Q: The target is a uracil-DNA glycosylase-like domain-containing protein from bacteria, and the binder is a nanobody; each chain is numbered sequentially from its first residue.
Target sequence: MKNANVMWVGLSAKKAINAEICAPLHIDTNTGKLVAEIEARCRHASFYKTNLVKFPPLDSKGKLRYPTPEECVLCYPELQVEIQTVNPRVVLLLGNKTATFVLRQIGLQMPKLSYRYRSFEYGGKWYVPIQHPSYIMVYKRKEKNRYVQAVKAVIERLVS
Starting binder sequence, the first reference: QVQLVESGGGLVQAGDSLRLACAASGITVSTYSMGWFRQAPGKEREYIARILAIGSYTYYADSVKGRYTISRDNAKNTAYLQMNSLKPEDTANYYCAASKLPTANDLEELYDYWGQGTQVTVSS

Predicted starting complex, target first:
Amino acid sequence: MKNANVMWVGLSAKKAINAEICAPLHIDTNTGKLVAEIEARCRHASFYKTNLVKFPPLDSKGKLRYPTPEECVLCYPELQVEIQTVNPRVVLLLGNKTATFVLRQIGLQMPKLSYRYRSFEYGGKWYVPIQHPSYIMVYKRKEKNRYVQAVKAVIERLVS
Amino acid sequence: QVQLVESGGGLVQAGDSLRLACAASGITVSTYSMGWFRQAPGKEREYIARILAIGSYTYYADSVKGRYTISRDNAKNTAYLQMNSLKPEDTANYYCAASKLPTANDLEELYDYWGQGTQVTVSS
């Protein structure tokens, strides 16, 4: 049985090699390295990584696209079981599309993101929308340390 | 009435290969997500692989990546687990499972139907 007190939830699987799905937030990517940096700094936290949509959504040319709302709905029951079974105290919702969808399912609205993260209690767990690490690495690299400290802070406050 | 029956287990030596089969009745394997789990003596049952109903995408546990391959044969209504480069730590009872969810994950709770298991013993 996998148990962790913090769950990272991305939008969708990004990559498949010979139909095999690559692990979410893999350490070999710049995004995965940023996540690992945050995890290494968090005391008394254990981590589970997943995506809302469990397969890479592809367009007619085989290129990665955003998942449709229907695909998100299709996959959401699996995410609900993950959350129930892993039983995290903190669920980090990575990026606008992921957070908007998940918060809507529990009757909440996506807030405007800053580095002072809003946290929402639902079913004994904290749901926290944050920027996706890839957004930081691609568009906000100068703010990386601020992001790391802000995410570390909200994790440590809510897991204790 | 759904039945999953595993076969192909046995005693092999380290480095050998073995193919497990999971014959299904009462469901259509092509429309279910199929998974393999194993339970070593004195340990909790662990996830090892799955093949999704949607897109036939596959996932593997880190402990078996590169050595195991999950597949299915829709004409035979059967899922398979090809196990290569077997090690003594692969010794376990191996279970086939099926989920109504098109993307099922590595959590046992997502699987609706289970086989009775087939024993694999790998000697050094």
């Amino acid at each position: 049985m996998k148990n962790a007190n913090v769950m990272w939830v991305g939008l969708s699987a990004k990559k498949a090699i010979n139909a095999e799905i690559c692990a979410p937030l893999h350490i070999d990517t710049n995004t995965g390295k940023l996540v690992a940096e945050i995890e290494a700094r968090c005391r008394h936290a254990s981590f589970y990584k997943t995506n809302l949509v469990k397969f890479p959504p592809l367009d007619s040319k085989g290129k990665l696209r955003y998942p449709t709302p229907e695909e998100c709905v299709l996959c959401y029951p699996e995410l609900q079981v993950e959350i129930q079974t892993v039983n995290p105290r903190v669920v980090l919702l990575l990026g606008n599309k992921t957070a908007t969808f998940v918060l809507r399912q529990i009757g909440l609205q996506m807030p405007k993101l800053s580095y002072r993260y809003r946290s929402f209690e639902y079913g004994g767990k904290w749901y926290v929308p944050i920027q996706h690490p890839s957004y930081i690495m691609v568009y906000k690299r100068k703010e990386k340390n601020r992001y790391v400290q802000a995410v570390k802070a909200v994790i440590e406050r809510l897991v204790s | 009435q759904v039945q999953l029956v595993e076969s192909g287990g046995g005693l092999v030596q380290a480095g050998d290969s073995l193919r497990l089969a999971c014959a299904a009745s009462g469901i259509t394997v092509s429309t279910y997500s199929m998974g393999w789990f194993r339970q070593a003596p004195g340990k909790e049952r662990e996830y090892i692989a799955r093949i999704l109903a949607i897109g036939s995408y596959t996932y593997y546990a880190d402990s078996v990546k590169g050595r195991y391959t999950i597949s299915r044969d829709n004409a035979k209504n059967t899922a398979y687990l090809q196990m290569n480069s077997l090690k003594p730590e692969d010794t376990a009872n191996y279970y086939c499972a099926a989920s109504k969810l098109p993307t099922a994950n590595d959590l046992e709770e997502l699987y609706d139907y289970w086989g009775q298991g087939t024993q694999v013993t790998v000697s050094s």
Structures and binding outcomes alike come from a computer model, not from measurement. We are deciding which designs to keep, so should the L101F, D106A variant, with both edits in CDR3, bind the target worse than the reference?

A: No, it is predicted to bind far better, and it becomes the reference. The start has no well-defined modelled pose, so there are no old contacts to compare. Now the binder's F101 lies against the target's P77, E78 and V81, while A106 has no lasting contact. A broad aromatic ring plausibly suits that largely nonpolar patch, but the edits came together and their shares can't be separated.

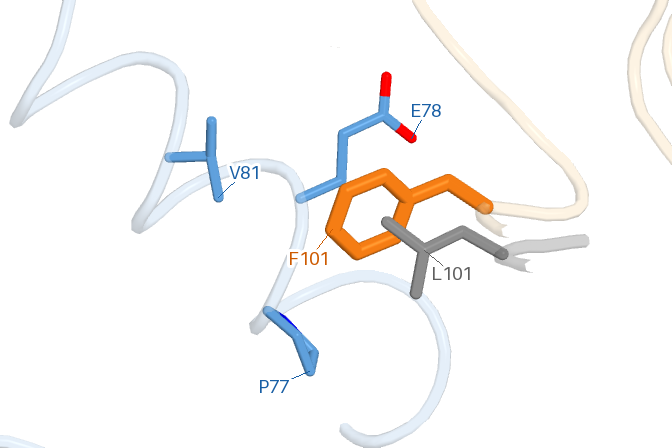
L101F in close-up, with the old side chain gray, the new one orange and target residues P77, E78 and V81 blue. Dashes in these pictures mark polar contacts in a single prediction; the text goes by what most predictions agree on, which may be fewer bonds.

Q: True or false: relative to the reference, T103Q with L107Y, both in CDR3, would favor binding.

A: False; it is predicted to disfavor binding strongly, and the reference stays. There, T103 sits against the target's K54 and F55 and hydrogen-bonds to E78, while L107 packs among Y48, E82, T85 and V86. The variant has no clear modelled pose, so neither set of contacts can be counted on. Both new side chains are larger, which may crowd a close fit, though the pair doesn't show which edit matters more.

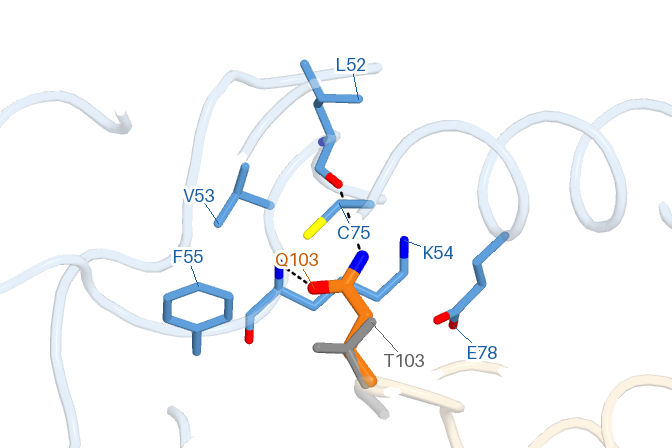
T103Q in close-up, with target residues L52, V53, K54, F55, C75 and E78.

Q: Would N105G, in CDR3, likely compromise the binder's hold on the target?

A: Unlikely; the predicted hold tightens, and G105 is carried forward. That is surprising on contacts alone. N105 hydrogen-bonds to the target's Y48 and E82, packs on E82, and makes a backbone hydrogen bond to E78. Glycine has no side chain, so only the backbone bond remains. The contacts don't explain the gain; they show only that the asparagine side chain is dispensable here.

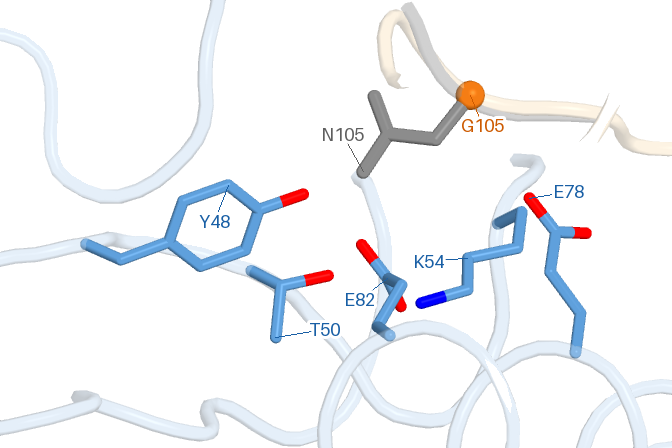
N105G in close-up, with target residues Y48, T50, K54, E78 and E82.

Q: Should the variant with T58R in CDR2 and A104G in CDR3 bind worse than the reference?

A: No, better, by prediction, and both edits are kept. R58 keeps the backbone-to-backbone hydrogen bonds with the target's A19 and I21, but the bond from the threonine side chain to A19's backbone is gone. G104 touches K54 and E78 only lightly, much as A104 touched E78. Elsewhere, T103 leaves F55 and G105 loses its backbone bond to E78. The listed contacts don't account for the improvement, and neither edit can claim it.

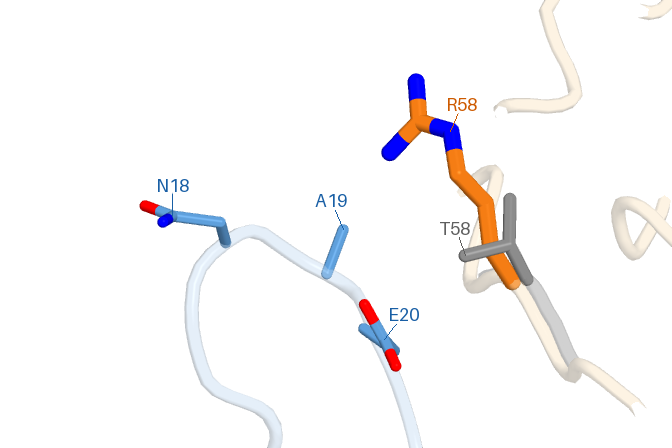
T58R in close-up, with target residues N18, A19 and E20.

Q: True or false: G104S with L107I, both in CDR3, would favor binding relative to the reference.

A: True, according to the model, and this variant becomes the reference. S104 now makes a backbone hydrogen bond to the target's E78, where G104 had only a light touch. I107 keeps the leucine's packing on Y48, E82 and T85 but gives up K2. Elsewhere, R58's side chain now hydrogen-bonds to N18's backbone, and P102 packs on E78. Isoleucine is about as large and greasy as leucine, which fits the mostly preserved packing. The gain belongs to the pair.

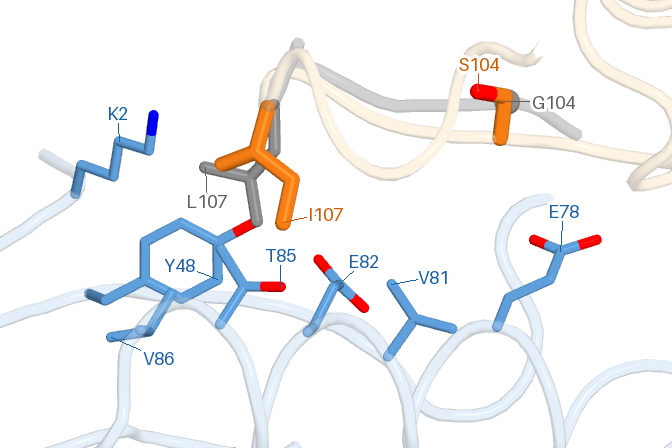
L107I and G104S in close-up, with target residues K2, Y48, E78, V81, E82, T85 and V86.

Q: Would F101S with E109D, both in CDR3, likely compromise the hold?

A: Yes, the predicted hold is badly compromised, and the reference stands. F101 covers the target's P77, E78 and V81; S101 has no lasting contact. E109 packs on T85, while D109 only grazes V81 and T85. P102's packing on E78 and the backbone bonds to E78 from T103 and S104 go too. Serine is probably too small and polar to replace the ring, though the shorter acid at 109 may contribute.

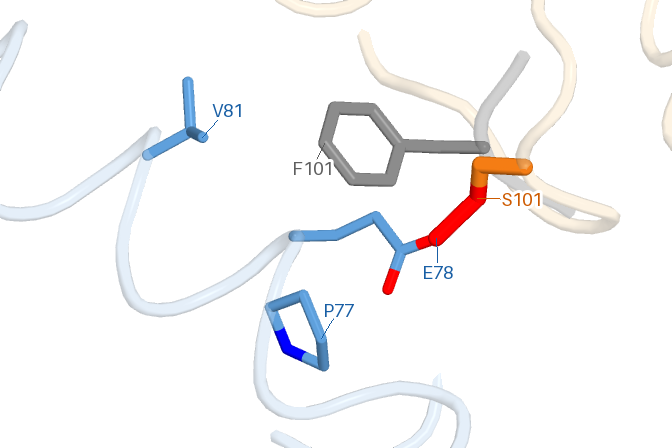
F101S in close-up, with target residues P77, E78 and V81.

Q: Should the variant with I54L in CDR2 and S104D in CDR3 bind worse than the reference?

A: Yes, far worse, the model predicts, so neither edit is kept. In the reference, I54 packs on the target's F55 and S104 makes its backbone bond to E78. The variant has no dependable pose. One likely problem is charge: D104 would put a negative group near the negative E78. The leucine is a milder change, but it wasn't tested alone.

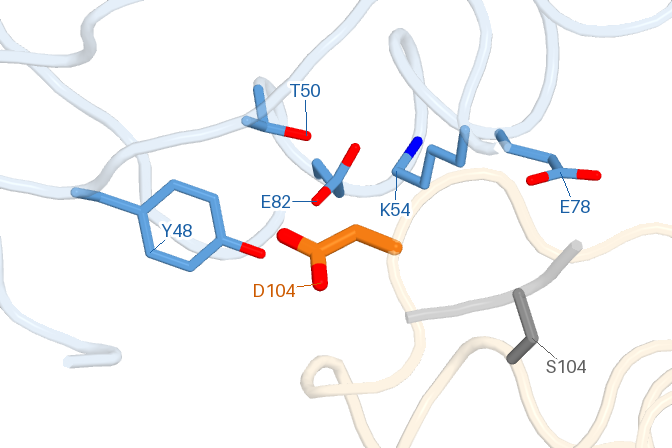
S104D laid onto the earlier design's pose, with target residues Y48, T50, K54, E78 and E82.

Q: True or false: Y57G, in CDR2, would favor binding relative to the reference.

A: False; binding is predicted to be far weaker, and Y57 stays. This edit stands alone, so the loss is its own. Y57 packs on the target's A16, A19, I21, F55 and P56, while G57 only brushes I21. R58 also loses its bond to N18's backbone and its backbone pairing with A19, and P102 leaves E78. New contacts from L52 to F55, T103 to C75 and G105's backbone to E78 don't compensate. The likely cause is the loss of a large aromatic side chain from a mostly nonpolar site.

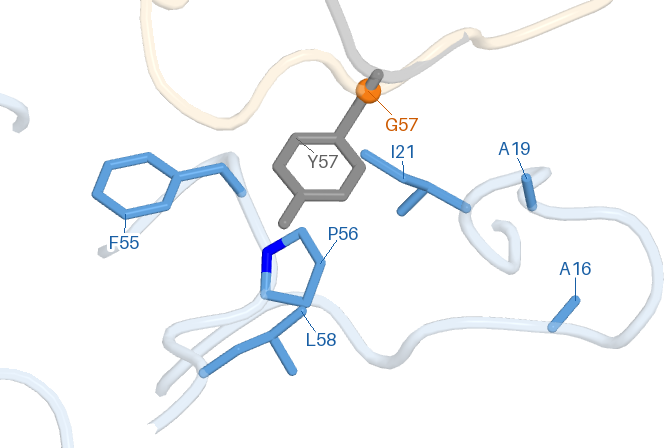
Y57G in close-up, with target residues A16, A19, I21, F55, P56 and L58.

Q: Would Y57E in CDR2 with E109Y in CDR3 likely compromise the hold?

A: Yes, severely, by prediction, and the reference is unchanged. It relies on Y57 across A16, A19, I21, F55 and P56 of the target, and on E109 against T85. The variant gives no trustworthy pose. A charged glutamate is a poor match for the greasy surface under Y57, which may be much of the trouble, but E109Y changes at the same time.

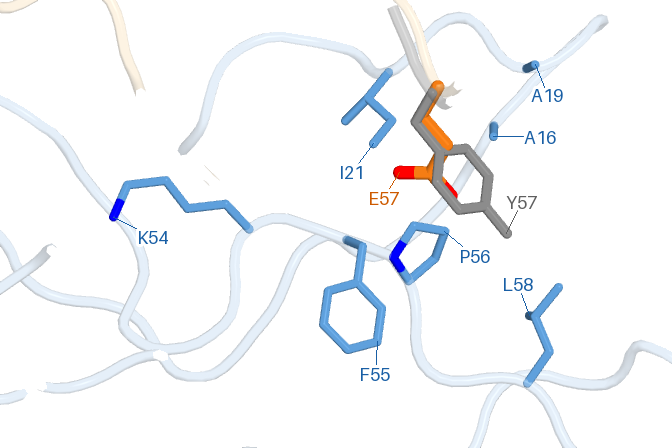
Y57E laid onto the earlier design's pose, with target residues A16, A19, I21, K54, F55, P56 and L58.

Q: Should the variant with Y57S in CDR2 and S104A in CDR3 bind worse than the reference?

A: Yes, it is expected to bind far worse, and it is dropped. Of Y57's five target neighbors, S57 still packs on only I21. A104 merely skims E78, without S104's backbone bond. P102 loses L74 and E78, and T103 loses its backbone bond to E78; G105 gains one there. Serine's small size plausibly explains the lost coverage at 57, but the pair can't apportion the damage.

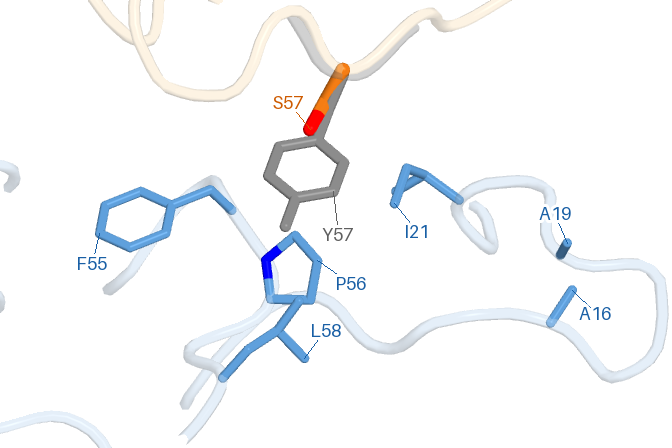
Y57S in close-up, with target residues A16, A19, I21, F55, P56 and L58.

Q: True or false: R50S, in CDR2, would favor binding relative to the reference.

A: False; it is predicted to disfavor binding strongly, so R50 remains. R50 makes only slight contact with the target's K54, and S50 makes none that lasts. The larger changes are in CDR3, where P102 no longer packs on E78 and T103 and S104 lose their backbone bonds to it. R50 clearly matters in the model, but its own contacts don't say why.

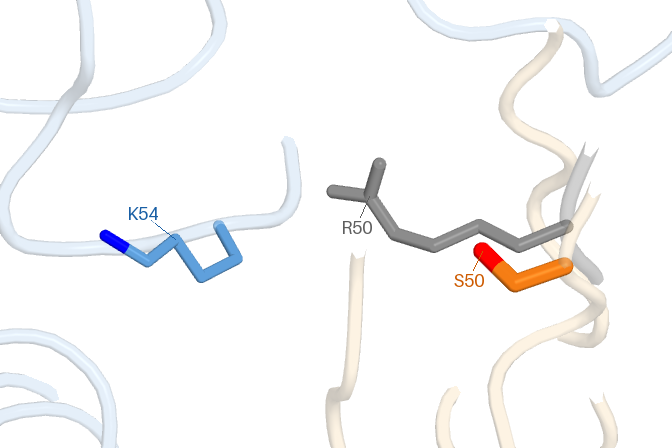
R50S in close-up, with target residue K54.

Q: Would R58K in CDR2 with P102I in CDR3 likely compromise the hold?

A: Unlikely; the predicted hold stays about the same, and the reference is retained. K58 keeps the backbone pairing with the target's A19 and I21 but loses the side-chain bond to N18's backbone. I102 still packs on L74 but no longer on E78. Lysine preserves the positive charge and isoleucine a nonpolar surface, which may be why the pair is tolerated.

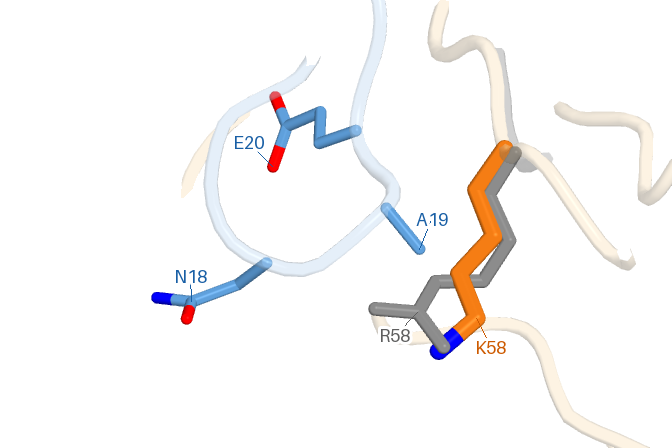
R58K in close-up, with target residues N18, A19 and E20.

Q: Should the variant with Y57R in CDR2 and P102A in CDR3 bind worse than the reference?

A: Yes, far worse in the model, and it is not adopted. Y57's packing on A16, A19, I21, F55 and P56 and P102's on L74 and E78 give way to no reliable pose. Arginine is long but charged and not aromatic, so it probably can't stand in for tyrosine. Trimming P102 to alanine may also cost something.

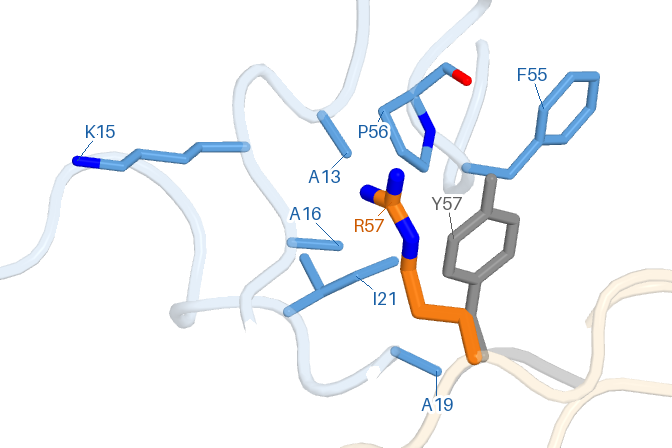
Y57R laid onto the earlier design's pose, with target residues A13, K15, A16, A19, I21, F55 and P56.

Q: True or false: L52A with Y59R, both in CDR2, would favor binding relative to the reference.

A: False; it is predicted to disfavor binding, plainly though not drastically, and the reference holds. L52's light touch on the target's K54 and F55 disappears. R59 still packs on I21 but loses Y59's side-chain bond to K54's backbone, and P102 leaves E78. Arginine's positive charge near K54 may be unwelcome, but the two edits can't be told apart.

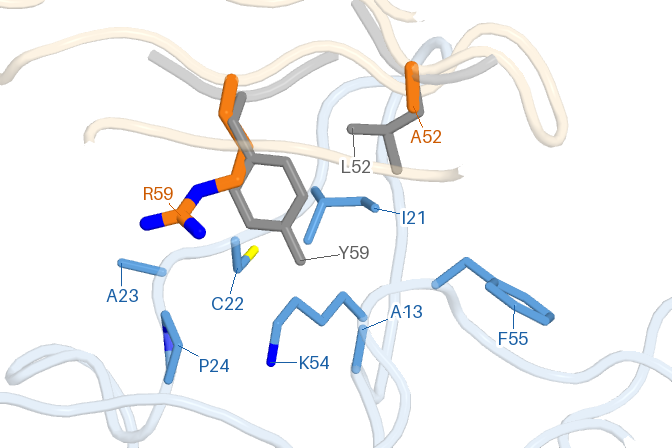
Y59R and L52A in close-up, with target residues A13, I21, C22, A23, P24, K54 and F55.

Q: Would S56V in CDR2 with E109W in CDR3 likely compromise the hold?

A: Yes, heavily, by prediction, and the reference is kept. W109 actually gains packing, on the target's M1 and E82 as well as T85. But V56 loses S56's faint contact with A19, Y57 comes off A19, P102 off E78 and I107 off E82. The bulky tryptophan may disturb its neighbors, though S56V could share the blame.

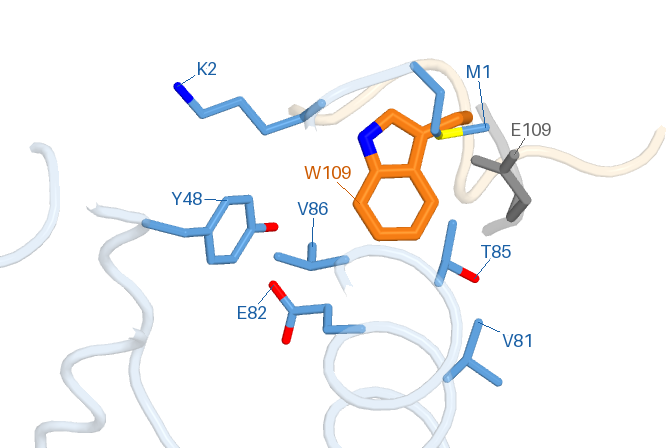
E109W in close-up, with target residues M1, K2, Y48, V81, E82, T85 and V86.

Q: Which design is best overall, and what does this target want from a binder?

A: The best is the L107I, G104S variant, which also carries L101F, D106A, N105G and T58R, and is predicted to bind far better than the start.
Final binder sequence: QVQLVESGGGLVQAGDSLRLACAASGITVSTYSMGWFRQAPGKEREYIARILAIGSYRYYADSVKGRYTISRDNAKNTAYLQMNSLKPEDTANYYCAASKFPTSGAIEELYDYWGQGTQVTVSS

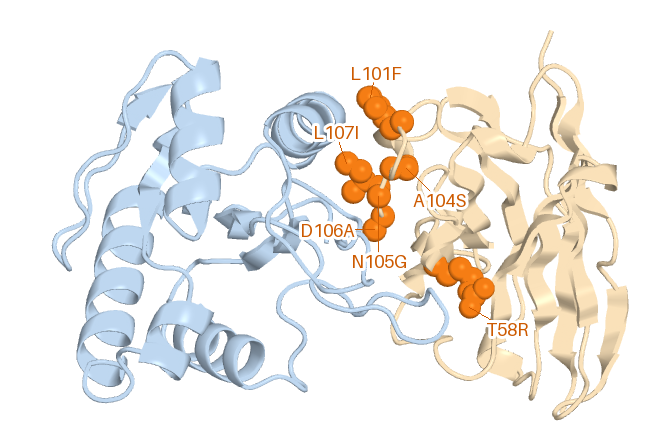
The whole final complex, with the target pale blue, the binder pale orange and the side chains that differ from the start as orange spheres.

The predictions favor two anchors. In CDR2, Y57 covers the target's A16, A19, I21, F55 and P56. Glycine alone fails there, and serine, glutamate and arginine fail alongside other edits, so a large, uncharged aromatic looks best. In CDR3, F101 covers P77, E78 and V81, and serine fared badly in a paired test.

Around these, the model favors a compact nonpolar residue at 107, facing Y48, E82 and T85, and backbone hydrogen bonds from 103 and 104 to E78. Small residues suit 104 and 105, and an acid at 104, near E78, is best avoided. Position 58 tolerates arginine or lysine, while R50 is worth keeping even though its contacts don't explain its value. Changes at 109 always came with others and always scored poorly, so keeping glutamate is the cautious choice. Extra contact there, as with tryptophan, is no gain if it costs the rest of the interface.